# Minibinder variants against threonylcarbamoyl-AMP synthase

The target is threonylcarbamoyl-AMP synthase from *Idiomarina loihiensis*.

Target sequence: MADTWEAAHSAIKTGIIAYPTEAVFGLGCDPRNEVAVQKLLSLKQRPAEKGLILIAADYSQLLPYVEDSAIAQDKRFSVLSHWPGPVTLILPVRKGVSTLLTGGRDTIAVRVTAHEPARALCRELGHALVSTSANLTGQEPARTAAEVRQQFGDSVDWIMDESTGGAANPTRIINPLNNQVFRDDA

Starting binder sequence: QRDEEEGKTDAELKVYEIRELRKVVRAMKKWNEKFKEGKISPIDFPYAMREATKYYAVTLAKLIAALARM

This is the structural model for those sequences.
């Protein structure tokens, strides 16, 4: 029962949140808030050139970022057929999307998750979320809310106290338009 | 899809297109179940189903053409 979402709505306005994903907890923020994105990159000591993954409850939540019209007609089913599911796709990006998200590329890494806590969160907030593993440099990603609290303390404004999906490894990353397969180091 | 057809015999195209039709059926079943569970939005569901239907039609036409050449 999610009848106390007020803290999540408050935290996302300017802050960093943590929430469980398929394998590990993710850190996230509102991708529309560039100050929050910069704060998250600084916390992680993550170079902007790496870009960031966006997670969503629905493909429609990704339309502000994905240039849907650039996906060839004969590739559209292939793209959609992965989702909802544990696959991150590299897709063409809309003009004007922040380079903090894209890493300076003409693509964006996105996922429509099937993991119910993360899906419910994106649905409740009404928009996609930045997603990166919940770890400080050199440490293992957090797999529980308690581990997030231990590692981050007050640097994270809200933690969703739910379980990960139990996957052993981070999601596969592919570009379905050229069939290139990527892997995260997380 | 065109890149994956390059170099295939008509018999190989037949097998490939049948597999693609099966993928479409599986995806439509998955989406229907998730839609009934409230896990796909009323905006996304018809979009996904339309794209599946378009792909099925093209794939079926390619299968028919391969069969006609055999």
């Amino acid at each position: 029962m999610a009848d106390t979402w007020e803290a999540a709505h408050s935290a996302i306005k300017t802050g960093i949140i943590a929430y469980p994903t398929e394998a590990v907890f993710g850190l996230g923020c509102d991708p529309r808030n560039e100050v929050a994105v910069q704060k998250l990159l600084s916390l992680k000591q993550r170079p902007a050139e790496k870009g960031l993954i966006l997670i969503a409850a629905d493909y429609s939540q990704l339309l502000p970022y994905v240039e849907d019209s650039a996906i060839a007609q004969d590739k559209r089913f292939s793209v959609l057929s992965h989702w909802p599911g544990p696959v991150t796709l590299i897709l063409p990006v809309r003009k004007g999307v922040s380079t903090l998200l894209t890493g300076g590329r003409d693509t964006i890494a996105v996922r429509v998750t099937a993991h119910e806590p993360a899906r419910a969160l994106c649905r409740e907030l009404g928009h996609a979320l930045v997603s990166t593993s919940a770890n400080l440099t050199g440490q293992e990603p957090a797999r529980t809310a308690a581990e997030v609290r231990q590692q981050f303390g007050d640097s994270v404004d809200w933690i969703m106290d739910e379980s990960t999906g139990g996957a052993a490894n981070p999601t596969r990353i592919i570009n379905p338009l050229n069939n290139q397969v990527f892997r995260d180091d997380a | 899809q065109r890149d994956e057809e390059e170099g295939k015999t008509d018999a190989e195209l037949k097998v490939y297109e049948i597999r693609e039709l099966r993928k479409v059926v599986r995806a439509m079943k998955k989406w229907n179940e998730k839609f009934k569970e409230g896990k796909i939005s009323p905006i996304d569901f018809p979009y996904a189903m339309r794209e599946a239907t378009k792909y099925y039609a093209v794939t079926l036409a390619k299968l028919i053409a391969a069969l006609a050449r055999m």

All structures and outcomes here are computed predictions, and experiments might show otherwise.

## Glutamine 1 to serine, lysine 39 to glutamate, tyrosine 47 to phenylalanine

The predicted binding call for this candidate is a large loss against the starting design, which remains the parent. Binder Phe47 still touches target Leu80 but loses Tyr59 and, lacking a hydroxyl, the hydrogen bonds to Asp68 and Arg76. Binder residue 39 exchanges contact with target Arg119 for a possibly repulsive position near Glu116, while the binder's Ser1 hydrogen-bonds to target Asn179. No single replacement can be blamed.

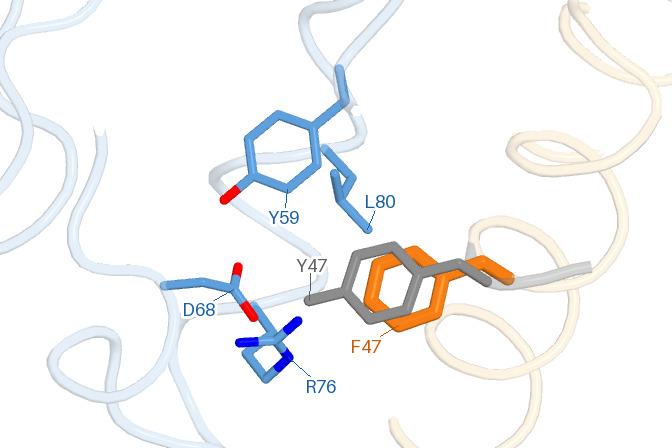
Tyrosine 47 to phenylalanine, with the old side chain gray, the new one orange, and target Tyr59, Asp68, Arg76 and Leu80 blue. The close-ups each come from a single predicted structure, whose polar contacts are dashed; only those that persist from model to model count as bonds in the text.

## Valine 24 to tryptophan, alanine 27 to phenylalanine, lysine 30 to threonine, glutamate 51 to glutamine

These replacements are predicted to make binding far worse. On the binder's first helix, both new rings meet target Phe77, but Thr30 gives up the lysine's hydrogen bond to the target's Ser81 backbone. Binder Trp31 also loses target Phe77, Ser81 and Trp83, suggesting that the added bulk displaces it.

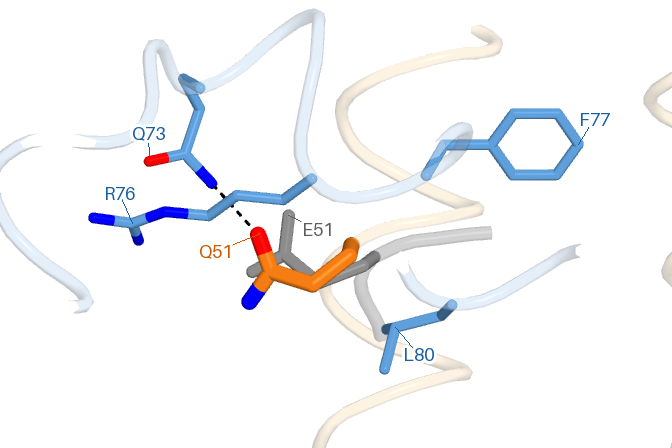
Glutamate 51 to glutamine, with target Gln73, Arg76, Phe77 and Leu80.

## Lysine 30 to arginine

Evaluated for its predicted effect on binding, this replacement is slightly favorable. The binder's lysine hydrogen-bonds to the target backbone at Ser81, and arginine reaches Pro84 as well. Its broad guanidinium group plausibly bridges the carbonyls of this target loop. Although binder Asp44 loses a hydrogen bond to target Ser60, the candidate becomes the parent.

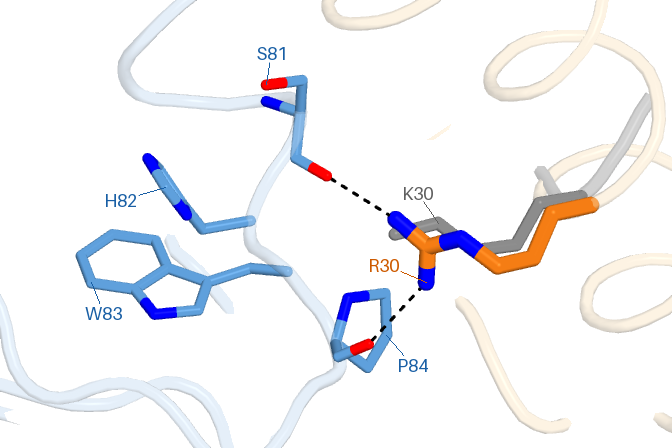
Lysine 30 to arginine, with target Ser81, His82, Trp83 and Pro84.

## Valine 24 to tyrosine

The computed binding call is a large loss. In the parent, binder Val24 rests against target Phe77; with tyrosine, the binder cannot be placed reliably. The ring may be too large for this site, though there are no dependable contacts to confirm it.

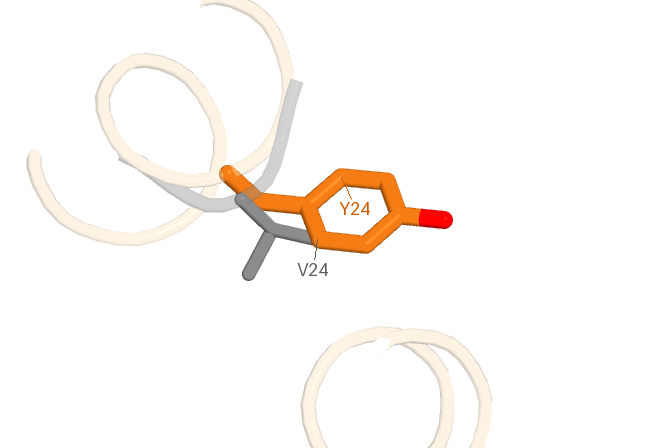
Valine 24 to tyrosine, with the parent overlaid on the new pose and no target residue near enough to draw.

## Arginine 2 to tyrosine, valine 24 to arginine, glycine 38 to glutamine, tyrosine 47 to asparagine

Together these replacements are expected to weaken binding greatly. In the parent, binder Val24 and Tyr47 cover target Phe77, Tyr59 and Leu80, a largely nonpolar surface that arginine and asparagine may suit poorly. The new arrangement is too uncertain to test that reading.

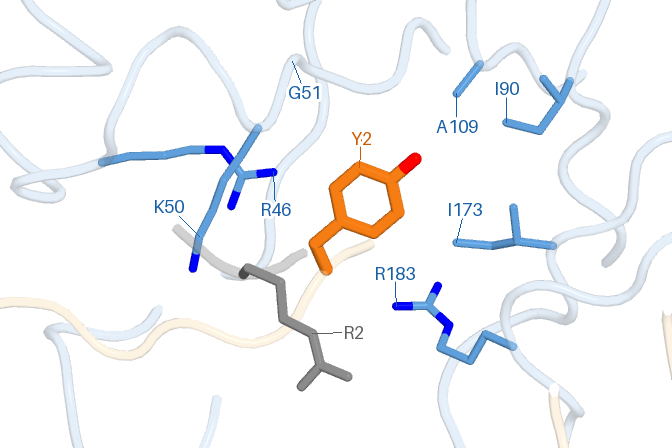
Arginine 2 to tyrosine, with the parent overlaid on the new pose near target Arg46, Lys50, Ile90 and Arg183.

## Aspartate 44 to histidine

For this replacement, the binding prediction is unfavorable. Asp44, on the binder's second helix, hydrogen-bonds to the target backbone at Tyr59 and Ser60 despite the like charge of nearby Asp58. Histidine removes that repulsion and reaches target Val112, but keeps only the bond to Tyr59. Binder Arg30 also loses target Pro84. A compact carboxylate's fit to the backbone seems to outweigh its electrostatic cost.

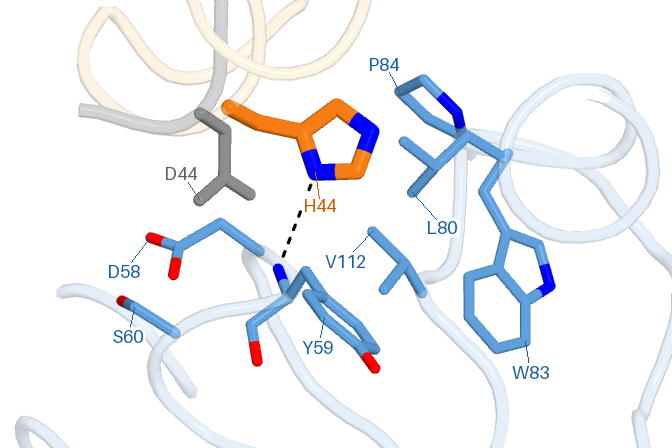
Aspartate 44 to histidine, with target Asp58, Tyr59, Ser60 and Val112.

## Arginine 2 to histidine, glycine 38 to tryptophan, lysine 39 to glutamine, serine 41 to glutamine

The modelled result is a large loss of binding, with no trustworthy placement to explain it. Three replacements fall in the loop between the binder's helices, which in the parent meets target Arg119 and Asp58. Gly38 may permit a turn that larger residues resist.

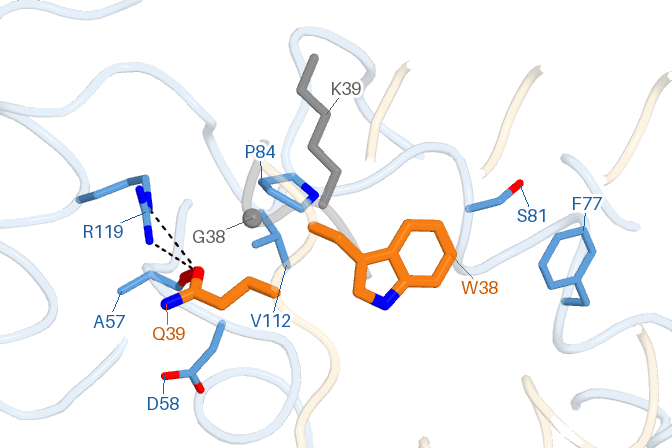
Lysine 39 to glutamine and glycine 38 to tryptophan, with the parent overlaid on the new pose near target Asp58, Pro84 and Arg119.

## Valine 24 to lysine, lysine 34 to isoleucine, tyrosine 47 to arginine

This set makes predicted binding much poorer, and the binder's position becomes uncertain. Positive charges replace side chains that lie against target Phe77, Tyr59 and Leu80, where burying them would probably be costly. The effect at binder position 34, beside target Pro84 in the parent, cannot be separated out.

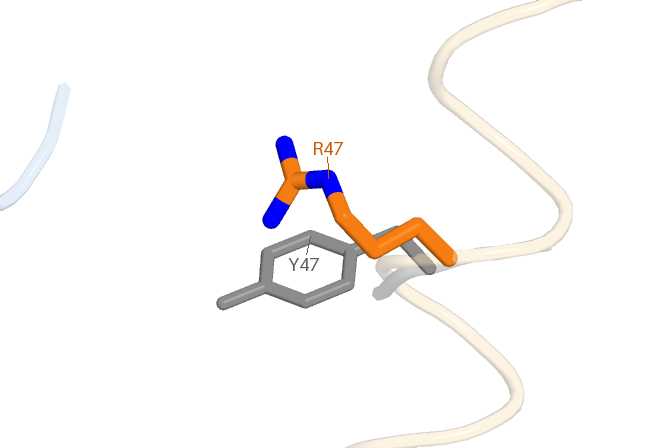
Tyrosine 47 to arginine, with the parent overlaid on the new pose and no target residue within drawing range.

## Tryptophan 31 to isoleucine, lysine 39 to threonine, aspartate 44 to serine, glutamate 51 to glutamine

Judged on computed binding, the combination is strongly unfavorable, and no reliable complex emerges. The parent's Trp31 lies against target Phe77, Leu80 and Ser81 and hydrogen-bonds to the Trp83 backbone. Isoleucine has neither the broad ring nor its donor nitrogen, a plausible cause, though losing binder Asp44 may also matter.

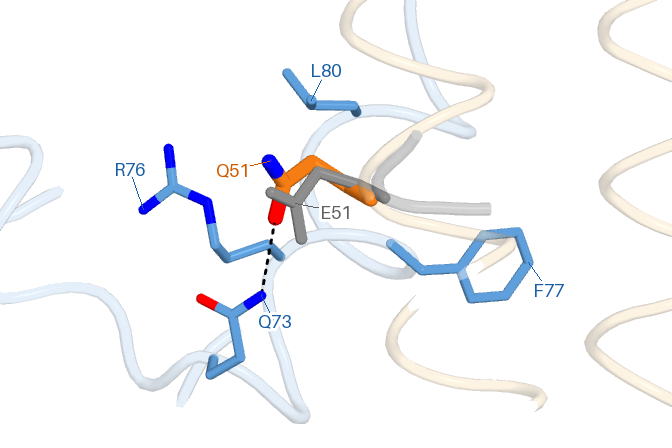
Glutamate 51 to glutamine, beside target Gln73, Arg76, Phe77 and Leu80.

## Arginine 2 to isoleucine, alanine 27 to isoleucine, glycine 38 to tyrosine, alanine 48 to tyrosine

The predicted call on binding is a large loss. In the parent, Ala27 sits against target Phe77, Gly38 bonds through its backbone to target Arg119, and Ala48 grazes target Leu80. Enlarging all three may crowd the interface, but the pose is too doubtful to locate the problem.

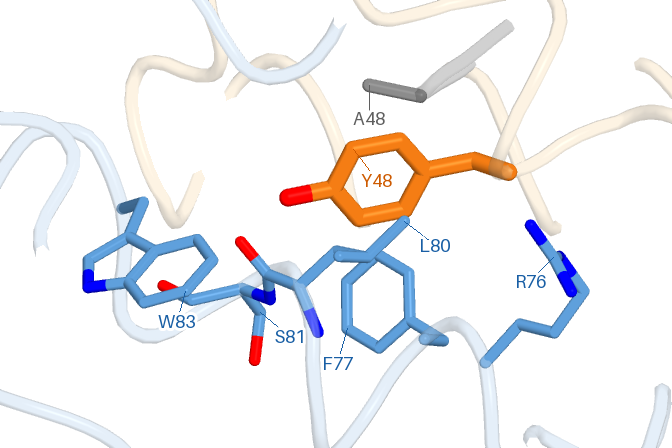
Alanine 48 to tyrosine, with target Arg76, Phe77, Leu80 and Trp83.

## Glutamine 1 to serine, alanine 27 to glycine, isoleucine 40 to leucine

With these replacements, the design is expected to bind far worse. Binder Ser1 hydrogen-bonds to target Asn179, and binder Leu40 keeps isoleucine's contact with target Pro84. Gly27 in the binder, however, nearly loses target Phe77, and hydrogen bonds to target Ser81 and Arg76 disappear elsewhere. Removing the methyl group may cost both packing and helix stability.

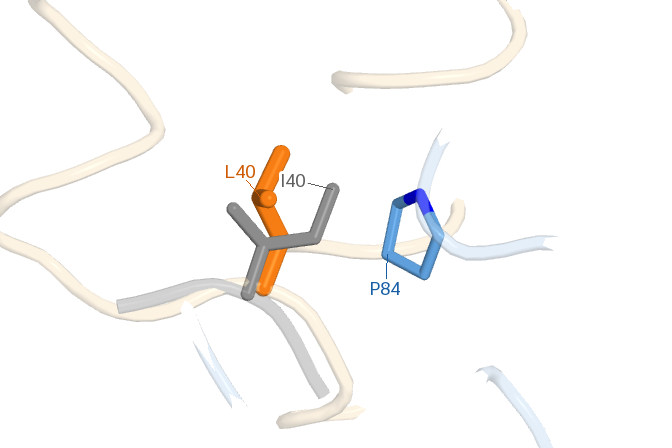
Isoleucine 40 to leucine, with target Pro84.

## Glutamate 51 to glutamine

Evaluated alone, this replacement is about neutral for predicted binding, and the parent stays. Like glutamate, glutamine hydrogen-bonds to target Gln73 and lies along Arg76 and Leu80, although some contacts elsewhere lapse. The charge appears dispensable, so this replacement probably does not drive the losses of the earlier candidates containing it.

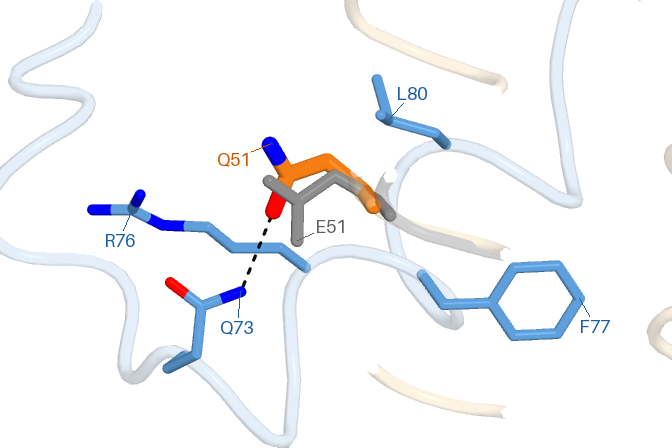
Glutamate 51 to glutamine, among target Gln73, Arg76, Phe77 and Leu80.

## Glutamine 1 to serine, isoleucine 40 to leucine, alanine 48 to phenylalanine

The computed binding call is a gain, and all three replacements pass into the parent. Where binder Ala48 scarcely reaches target Leu80, phenylalanine presses against both Leu80 and Tyr59. Binder Ser1 hydrogen-bonds to target Lys75, and binder Leu40 stays on target Pro84.

Ser1 and Leu40 also accompany Gly27 in a much poorer candidate. The contrast suggests that Phe48 usefully fills a nonpolar gap and that Gly27 is harmful, although neither is tested alone. Tyrosine at 48 appears in a losing set too, so a ring there does not guarantee a gain.

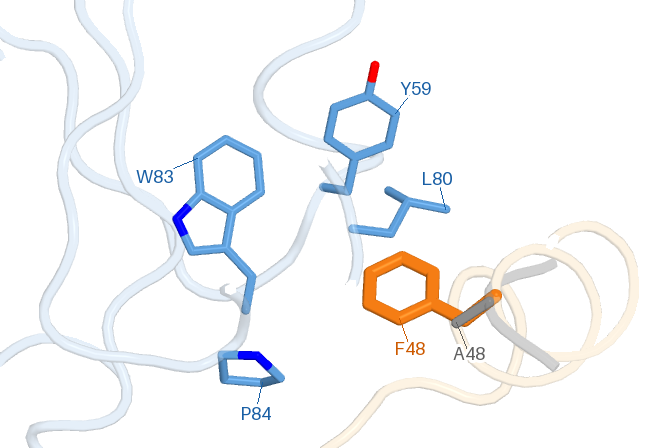
Alanine 48 to phenylalanine, with target Tyr59, Leu80, Trp83 and Pro84.

## Glutamate 17 to phenylalanine, lysine 34 to leucine, tyrosine 47 to leucine, lysine 54 to isoleucine

These replacements are predicted to improve binding, and the candidate becomes the parent. Binder Leu34 takes over the lysine's contact with target Pro84, perhaps a better match for that nonpolar ring. Binder Leu47 keeps target Tyr59 but gives up Leu80 and the hydrogen bonds to Asp68 and Arg76, so those bonds seem unnecessary, at least with binder Phe48 present. Before and after, binder residue 17 has no lasting contact and residue 54 only brushes target Gln73. The contacts do not clearly explain the gain.

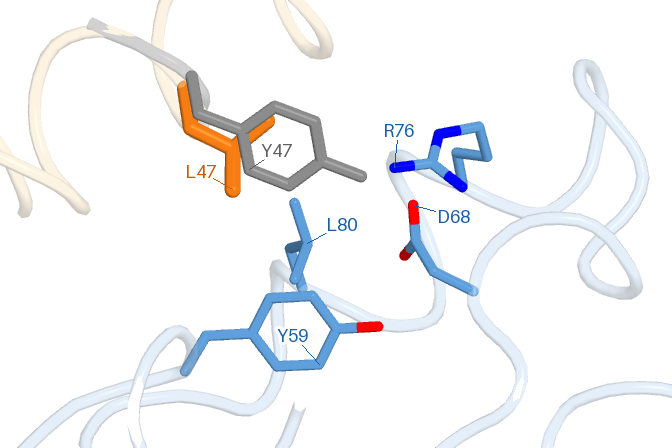
Tyrosine 47 to leucine, with target Tyr59, Asp68, Arg76 and Leu80.

## Lysine 14 to glutamate, arginine 22 to lysine, lysine 39 to arginine, alanine 66 to valine

The modelled effect on binding is roughly neutral, and the parent is retained. Binder Arg39 adds a salt bridge to target Glu116, while the other three positions make no persistent contact. An exposed ion pair may be worth little, or it may be offset as binder Phe48 leaves target Tyr59.

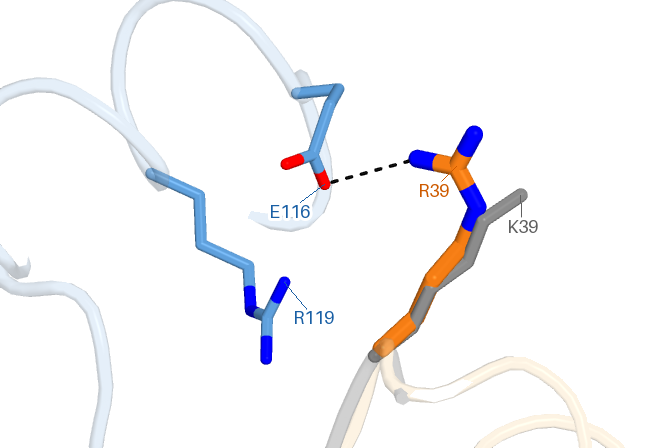
Lysine 39 to arginine, with target Glu116 and Arg119.

## Leucine 34 to methionine, aspartate 44 to phenylalanine, glutamate 51 to leucine

The prediction for binding is a large loss, so the parent stands. Binder Met34 still meets target Pro84, but binder Phe44 merely rests on target Ser60, without the aspartate's bond to the Tyr59 backbone. Binder Leu51 gains target Phe77 while surrendering a hydrogen bond to Gln73 and a salt bridge to Arg76. The added nonpolar surface apparently fails to repay the lost polar interactions.

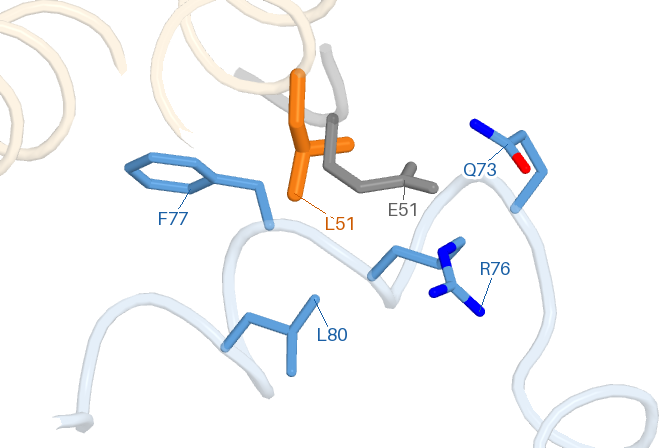
Glutamate 51 to leucine, with target Gln73, Arg76, Phe77 and Leu80.

## What the target wants from a binder

The best design carries Ser1, Phe17, Arg30, Leu34, Leu40, Leu47, Phe48 and Ile54. It is predicted to bind far better than the start, with a confidently modelled interface.

Final sequence: SRDEEEGKTDAELKVYFIRELRKVVRAMKRWNELFKEGKLSPIDFPLFMREATIYYAVTLAKLIAALARM

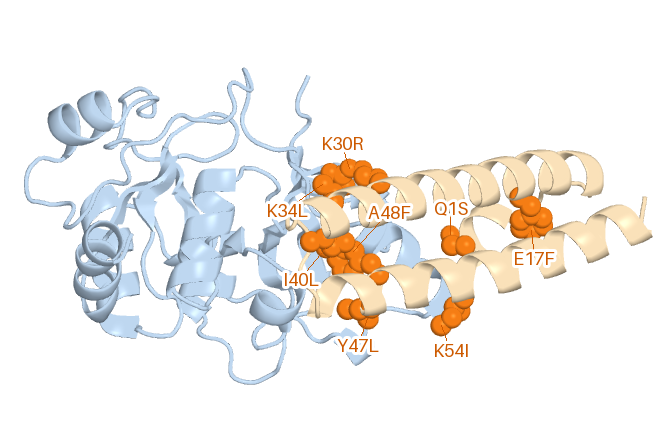
The whole final complex, with the target pale blue, the binder pale orange and side chains that differ from the start as orange spheres.

The predictions favor a nonpolar core over target Tyr59, Phe77, Leu80 and Trp83. Binder Trp31 and Phe48 supply large rings, assisted by Leu47, while the binder's Val24, Ala27, Ala52 and Tyr55 surround target Phe77. Leucines at binder positions 34 and 40 cover target Pro84.

Around this core, they favor hydrogen bonds to the target backbone from binder Arg30 and Asp44, and either glutamate or glutamine at 51 to reach target Gln73. Lysine and arginine appear about equally acceptable at binder position 39.

The clearest things to avoid are tyrosine at 24 and histidine at 44, each predicted to weaken binding alone. Less directly, the combined replacements argue against positive charge at 24 or 47, glycine or bulk at 27, acid at 39, losing Trp31 or Gly38, and making both 44 and 51 nonpolar.